The target is a DUF2489 domain-containing protein from an unclassified Novosphingobium, possibly a single domain of it: MTTPGQYLRLCREATKWSERQIAERLCALPEARVVTPALIVQLAWRLHQAEEDQASLTSYQAALVERVLPGFTATTYREIWLAHLQAATMASRRASMDRFEARVAEDIRAAVERMFTEAFAKPSRSAR

The starting binder is a nanobody, numbered sequentially along its chain: QVQLQESGGGLVQAGGSLRLSCAASGSISKINVMGWYRQAPGKQRELVAAIFIDGITNYANSVKGRFTISRDNAANTVYLQMNSLKPEDTAVYYCNVRDYPSRDSSYDYWGQGTQVTVSS

Structure prediction before any mutation:
């Protein structure tokens, strides 16, 4: 239901912060070694990709975001990510089974139609 | 406002190459990200490649080693060199510019899309 990107976006929108403001706060963490305007934009763009479900945050990245974004937790992000991954896997299995079942149904239909064709293929032409 | 002019799409045989171009005009700030997305029939739009103003790049795993993104900052133009094309690369390719004019705002601009078709 909820995607990992939707969760991240909702947490950010609750603060009224832009992606760039989150990126700036990440760059203020002690883990940031070299901070440039280019890095801030790069992080903002990567956060945008994560919000759009074009990429996922790693466990490390999610932990850093948790430290700066109120209401966001890495645990909840990961749980949503895992649920989304499991749902996609189950949908793929169901689609494969549906295709198989459709083929079996068509084979049965064709066999029944052949049986009727053979019943009326006698030389006597009595079928009407 | 910002206008994007795409070119370079078309029909090509598998193993072939195409070069896409997108020129941006209008009021774009000095800080932006240019890139390409694609959308195949029945699929969601996906990022293909992006390039930052300082030349740092980002590629989708499916195109690494085959596609090369580049930009001309003076012309506000982005290029996508697509080599070793596969039928799976068939899609409408969209130019995107994400502009960061201020701390508080960002804007997306999209091209109209150009069809790339790779025949086997």
């Amino acid at each position: 239901m909820t995607t990992p990107g939707q969760y991240l976006r909702l947490c950010r929108e609750a603060t009224k912060w832009s992606e760039r403001q989150i990126a700036e706060r990440l760059c203020a963490l002690p883990e940031a070694r070299v901070v440039t305007p280019a890095l801030i934009v790069q992080l903002a763009w990567r956060l945008h990709q994560a919000e759009e479900d074009q990429a996922s945050l790693t466990s490390y990245q999610a932990a850093l975001v948790e430290r700066v974004l109120p209401g966001f937790t890495a645990t909840t992000y990961r749980e949503i990510w895992l649920a989304h991954l499991q749902a996609a896997t189950m949908a793929s299995r169901r689609a494969s089974m549906d295709r198989f079942e459709a083929r079996v149904a068509e084979d049965i239909r064709a066999a029944v139609e052949r049986m009727f064709t053979e019943a009326f293929a006698k030389p006597s032409r009595s079928a009407r | 406002q910002v206008q994007l002019q795409e070119s370079g799409g078309g029909l090509v045989q598998a193993g072939g190459s195409l070069r896409l171009s997108c020129a941006a005009s209008g009021s774009i700030s000095k800080i932006n990200v240019m890139g390409w997305y694609r959308q195949a029939p029945g699929k969601q739009r996906e990022l293909v490649a992006a390039i930052f103003i300082d030349g740092i790049t980002n590629y989708a795993n499916s195109v690494k080693g085959r596609f090369t993104i580049s930009r001309d900052n003076a012309a506000n133009t982005v290029y996508l060199q697509m080599n070793s094309l596969k039928p799976e690369d068939t899609a409408v390719y969209y130019c995107n510019v994400r502009d960061y004019p201020s701390r508080d705002s960002s804007y997306d601009y999209w091209g109209q899309g150009t069809q790339v078709t790779v025949s086997s």

All structures and binding outcomes described here are computed predictions, and none comes from an experiment.

The first round substitutes Y to F at position 100, in CDR3, and the binder is predicted to end up binding far worse. The tyrosine lies against the target's V41, A44 and W45 and hydrogen bonds to the backbone of W45. Phenylalanine keeps the ring but yields no reliable pose, which suggests that the hydroxyl anchors the loop. The starting design remains the template, the best design so far and the basis for each new substitution.

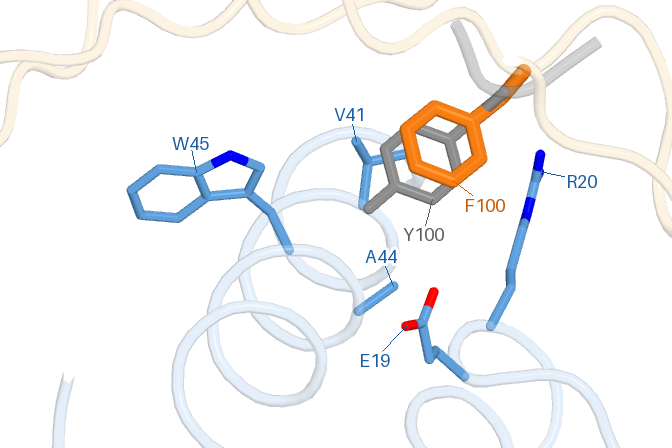
Y to F at position 100 on the template's pose near E19, R20, V41, A44 and W45, with the old side chain gray, the new one orange and target residues blue. These views use one predicted model apiece and draw its polar contacts as dashes; the text goes by what most predictions agree on, which may be fewer bonds.

In the variant with I to Y at position 56, in CDR2, the predicted interaction is preserved at about its previous strength. Isoleucine only grazes the target's Q42, whereas tyrosine packs against it and hydrogen bonds to the target's R46. The binder's F52 also gains contact with the target's V41. These additions bring no clear benefit, so the template keeps isoleucine.

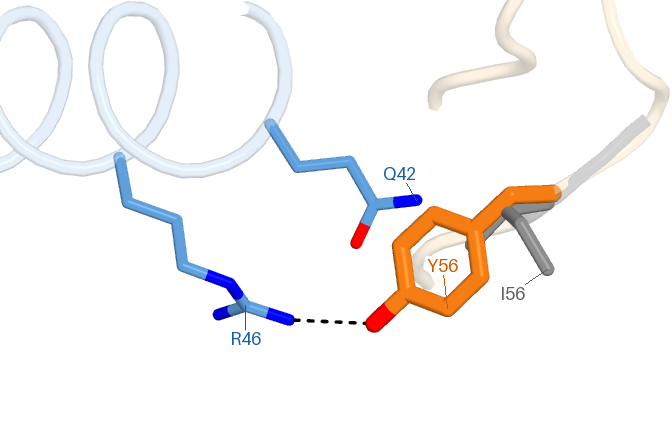
I to Y at position 56, with the target's Q42 and R46.

It seems that D to K at position 108, in CDR3, makes the modelled binding far weaker than the template's. The aspartate merely brushes the target's H48, yet with lysine the binder finds no dependable placement. So slight a contact does not explain the loss, though the charge reversal may disturb the loop itself. Aspartate stays.

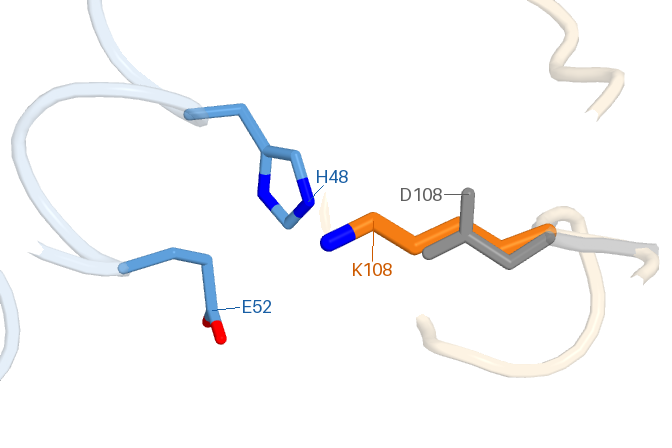
D to K at position 108 on the template's pose, near the target's H48 and E52.

Consider R to S at position 98, also in CDR3. Predicted affinity falls far below that of the template. Arginine forms a salt bridge with the target's E19, and both packs against and hydrogen bonds to its H48. Serine is probably too short to reach either partner, and no convincing complex emerges. Arginine is retained.

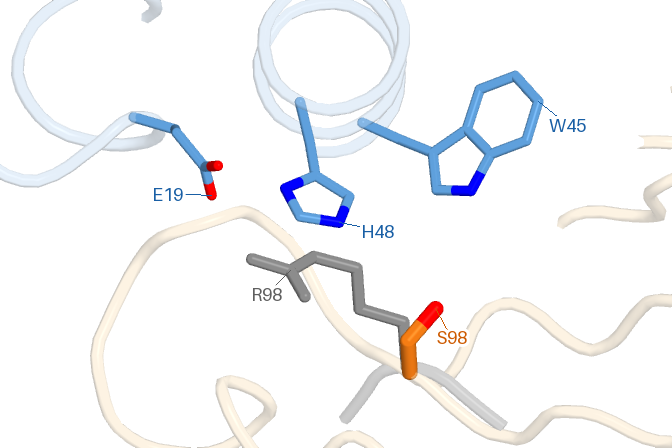
R to S at position 98 on the template's pose, near the target's E19, W45 and H48.

Next is Y to H at position 100 against the template: far weaker in the prediction. Histidine offers a ring that can hydrogen bond, but the pose becomes uncertain. The smaller ring presumably cannot cover the target's V41, A44 and W45 while also reaching the backbone as tyrosine does. The template is unchanged.

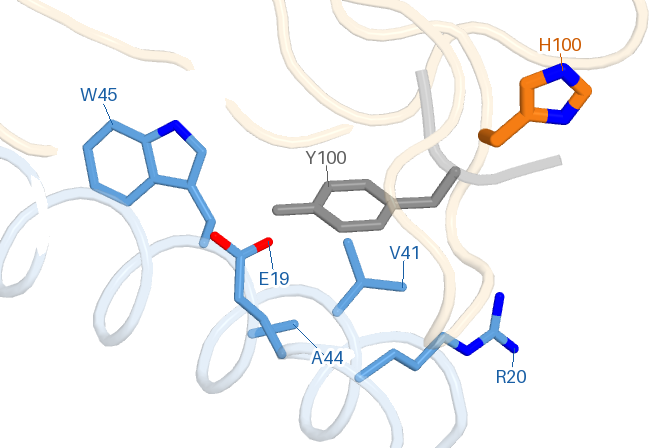
Y to H at position 100 on the template's pose, near the target's V41, A44 and W45.

As for Y to R at position 100, the binder is expected to bind far worse. Arginine has length and hydrogen bond donors, but it brings a flexible, charged chain to a largely nonpolar patch of the target, and no trustworthy pose results. Together, the three replacements suggest that this site needs both the aromatic ring and its hydroxyl. Tyrosine stays.

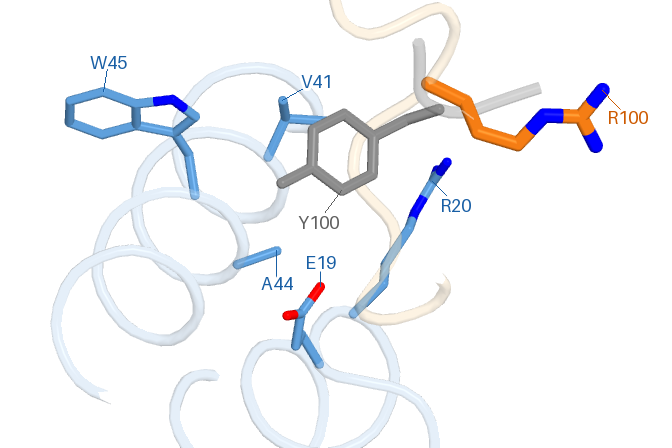
R in place of Y at position 100 on the template's pose, near the target's R20, V41, A44 and W45.

With D to E at position 104, in CDR3, the computed interaction is strengthened. Aspartate lightly touches the target's S18 and Q21, while glutamate, with the same charge and one more methylene group, skims only S18. These contacts do not account for the gain. The variant carrying E104 becomes the template.

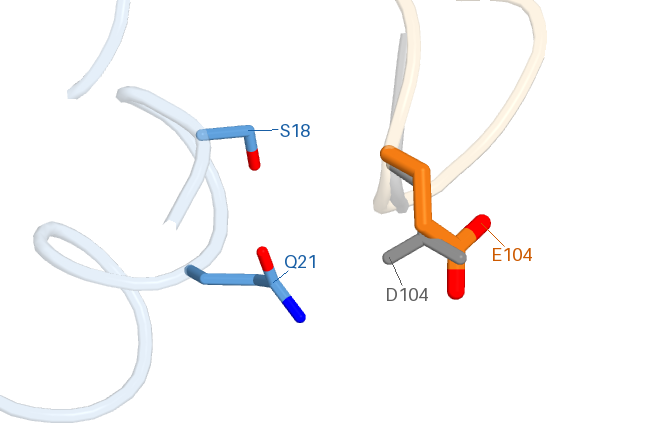
D to E at position 104, with the target's S18 and Q21.

The variant with R to Y at position 103, in CDR3, appears in the model to bind far less strongly than the template. Arginine packs against the target's E24 and forms a salt bridge with it, while its backbone hydrogen bonds to the target's S18. With tyrosine the binding mode is unresolved, plausibly because a neutral ring cannot supply the charge pairing. The substitution is dropped.

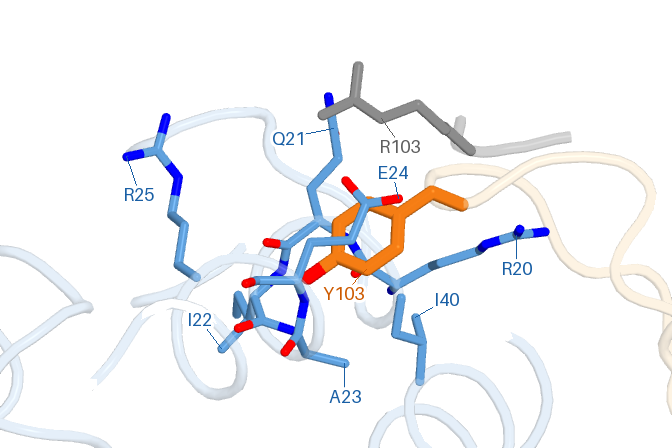
R to Y at position 103 on the template's pose, near target residues including R20, Q21 and E24.

Consider R to K at position 98. Relative to the template, predicted affinity is sharply lowered. Here arginine packs on the target's W45 as well as engaging E19 and H48. Lysine preserves the positive charge but gives no reliable pose, so the flat guanidinium group, able to stack and donate several hydrogen bonds, probably matters too. Arginine is kept.

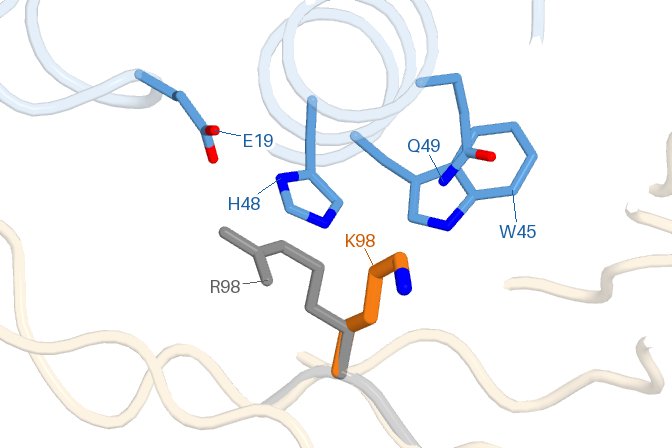
R to K at position 98 on the template's pose, near the target's E19, W45, H48 and Q49.

For R to Y at position 98 versus the template, the prediction is far weaker binding. Tyrosine could in principle stack on the target's W45 or H48, but it cannot form a salt bridge with E19, and the model settles on no clear complex. The site seems to require arginine's shape and charge together, and the template keeps it.

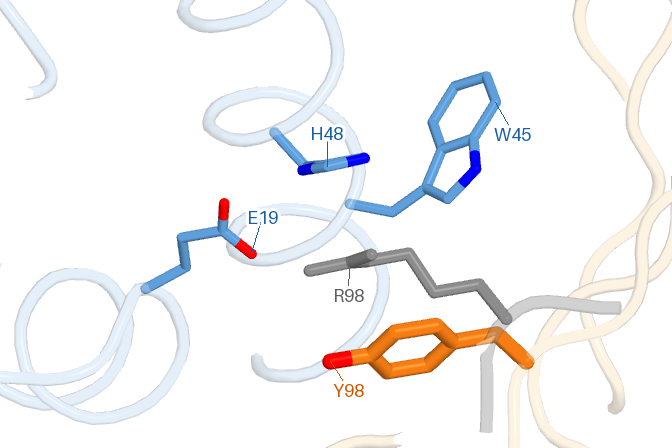
R to Y at position 98 on the template's pose, near the target's E19, W45 and H48.

As for S to G at position 102, in CDR3, the predicted binding ends up far worse. Serine makes only a glancing contact with the target's R20, too little to explain why the glycine variant lacks a dependable pose. Glycine may loosen the backbone between the binder's Y100 and R103, both of which grip the target. Serine remains.

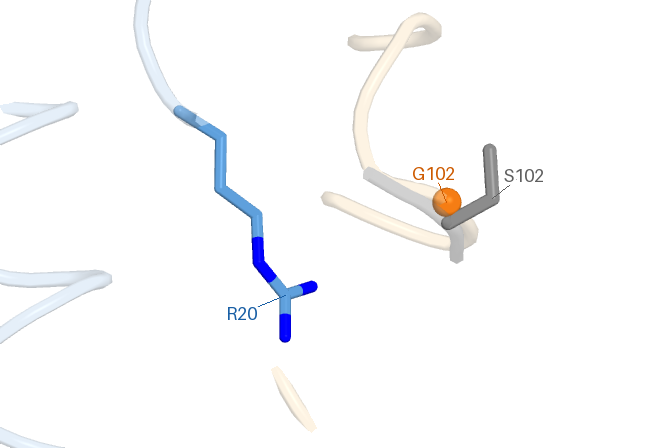
S to G at position 102 on the template's pose, near the target's R20.

In the variant with I to D at position 31, in CDR1, the predicted interaction is strengthened. Isoleucine packs on the target's V41. Aspartate keeps that contact and adds a salt bridge with the target's R20, which also gains a hydrogen bond from the backbone of the binder's Y100. Engaging this arginine may underlie the improvement. The template now carries D31 along with E104.

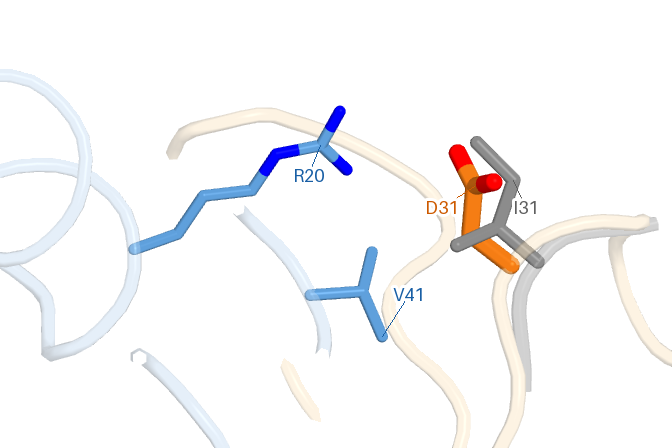
I to D at position 31, with the target's R20 and V41.

It seems that the variant with D to E at position 54, in CDR2, binds about as strongly as the template in the model. Aspartate rests against the target's A38, and the longer glutamate only grazes it. That small contact apparently contributes little, and the template keeps aspartate.

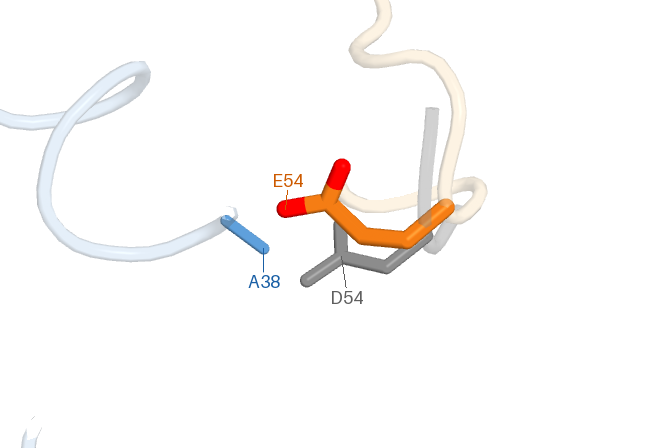
D to E at position 54, with the target's A38.

Consider S to N at position 102. Predicted affinity is neither clearly raised nor lowered. Asparagine, like serine, just brushes the target's R20. Its tolerance fits the idea that glycine's drawback is backbone flexibility, since the serine hydroxyl can be replaced. The template retains serine.

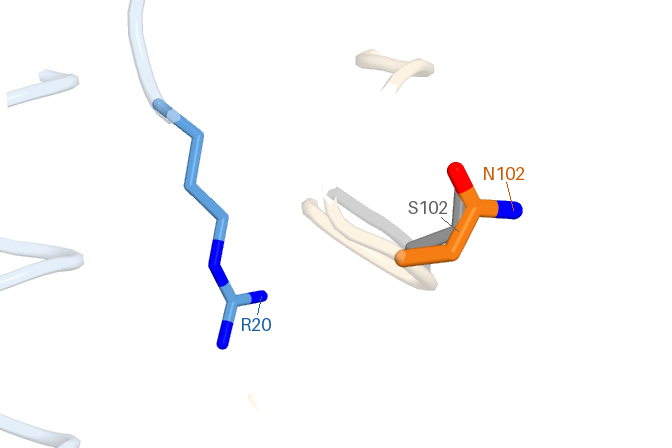
S to N at position 102, with the target's R20.

Next, D to F at position 108 against the template: far weaker by computation. The aspartate's light touch on the target's H48 gives way to no persistent contact, and the binder's R98 stops packing on the target's W45. Since lysine also fares badly here, the aspartate may serve to hold R98 or its loop in place. Aspartate stays.

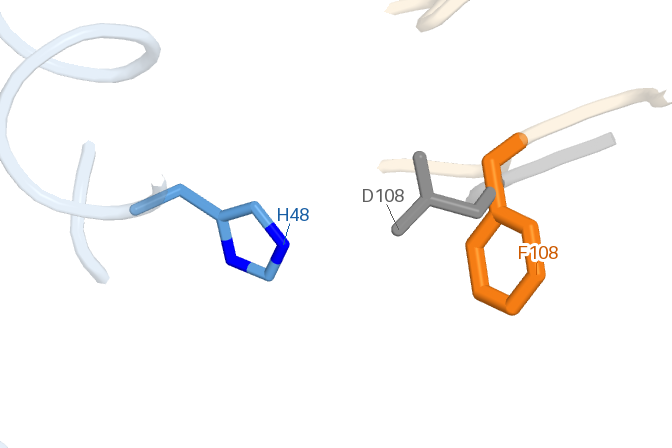
D to F at position 108, with the target's H48.

As for R to Y at position 103, now made in the template containing D31, the binder is predicted to bind worse. This time a pose holds, with tyrosine keeping the backbone hydrogen bond to the target's S18 and packing on its Q21 and E24. The salt bridge with E24 is gone, however, and packing apparently cannot make up for it. Arginine is retained.

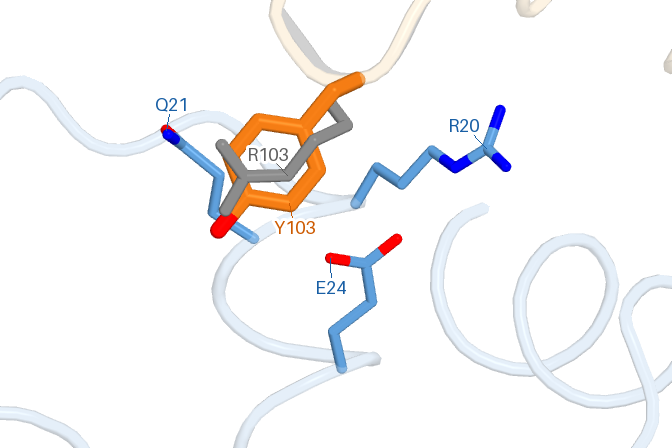
R to Y at position 103, with the target's R20, Q21 and E24.

With D to L at position 31, the modelled interaction is preserved at about the template's strength. Leucine gives up the salt bridge with the target's R20 but packs on its P37 and V41, while the backbone of the binder's S102 gains a hydrogen bond to R20. A negative charge is therefore not essential here, and the broader packing and new bond may compensate. The template keeps D31.

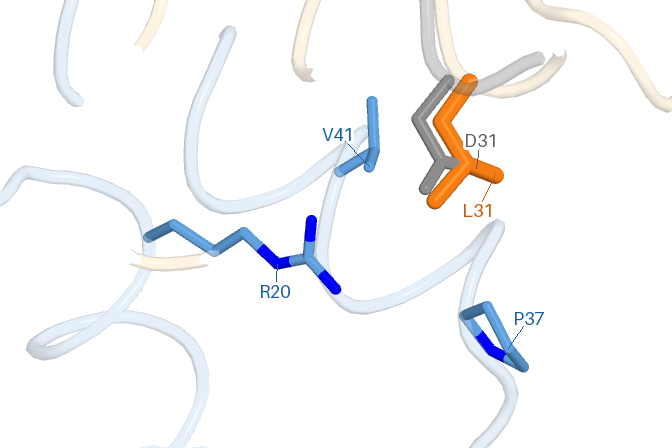
D to L at position 31, with the target's R20, P37 and V41.

The variant with R to T at position 103 is predicted to bind less strongly than the template. Threonine makes no lasting contact, forfeiting the bonds to the target's S18 and E24, and the binder's R98 loses its packing on the target's W45. The binder's F52 gains contact with the target's V41, and Y100 with E19 and R20, but this evidently falls short. As with tyrosine, the missing salt bridge is a likely cause, and arginine stays.

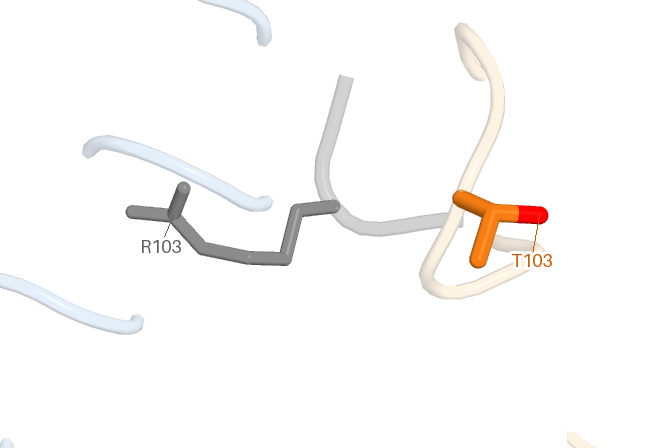
R to T at position 103, with the old binder laid onto the new pose and no target residue close enough to draw.

The best design overall carries I to D at position 31 and D to E at position 104. It is predicted to bind far better than the starting nanobody, with a confidently modelled interface: QVQLQESGGGLVQAGGSLRLSCAASGSISKDNVMGWYRQAPGKQRELVAAIFIDGITNYANSVKGRFTISRDNAANTVYLQMNSLKPEDTAVYYCNVRDYPSRESSYDYWGQGTQVTVSS

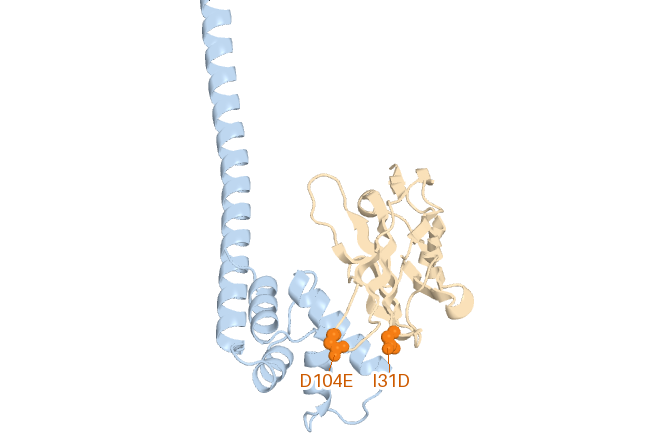
The whole final complex, with the target pale blue, the binder pale orange and the side chains that differ from the start as orange spheres.

Against this target, the predictions favor a binder that surrounds the target's W45 and pairs charges with the nearby E19 and E24. Three CDR3 residues carry the interface. Position 100 needs tyrosine, for packing and a hydrogen bond to the target's backbone. Position 98 needs arginine to engage E19, W45 and H48, and position 103 favors arginine opposite E24. The binder's V33, L47, A50, F52 and N58 also enclose W45, while its Y37, R45 and L47 hydrogen bond to the target's Q49 or Q54, although none of these was varied.

Position 31 does well with either aspartate or leucine, and position 104 favors glutamate over aspartate. Positions 54 and 56 tolerate the substitutions tried without a clear gain. The predictions argue against even conservative replacements at 98 and 100, against removing the positive charge at 103, against glycine at 102, where serine or asparagine serves, and against replacing the aspartate at 108, however little it touches the target.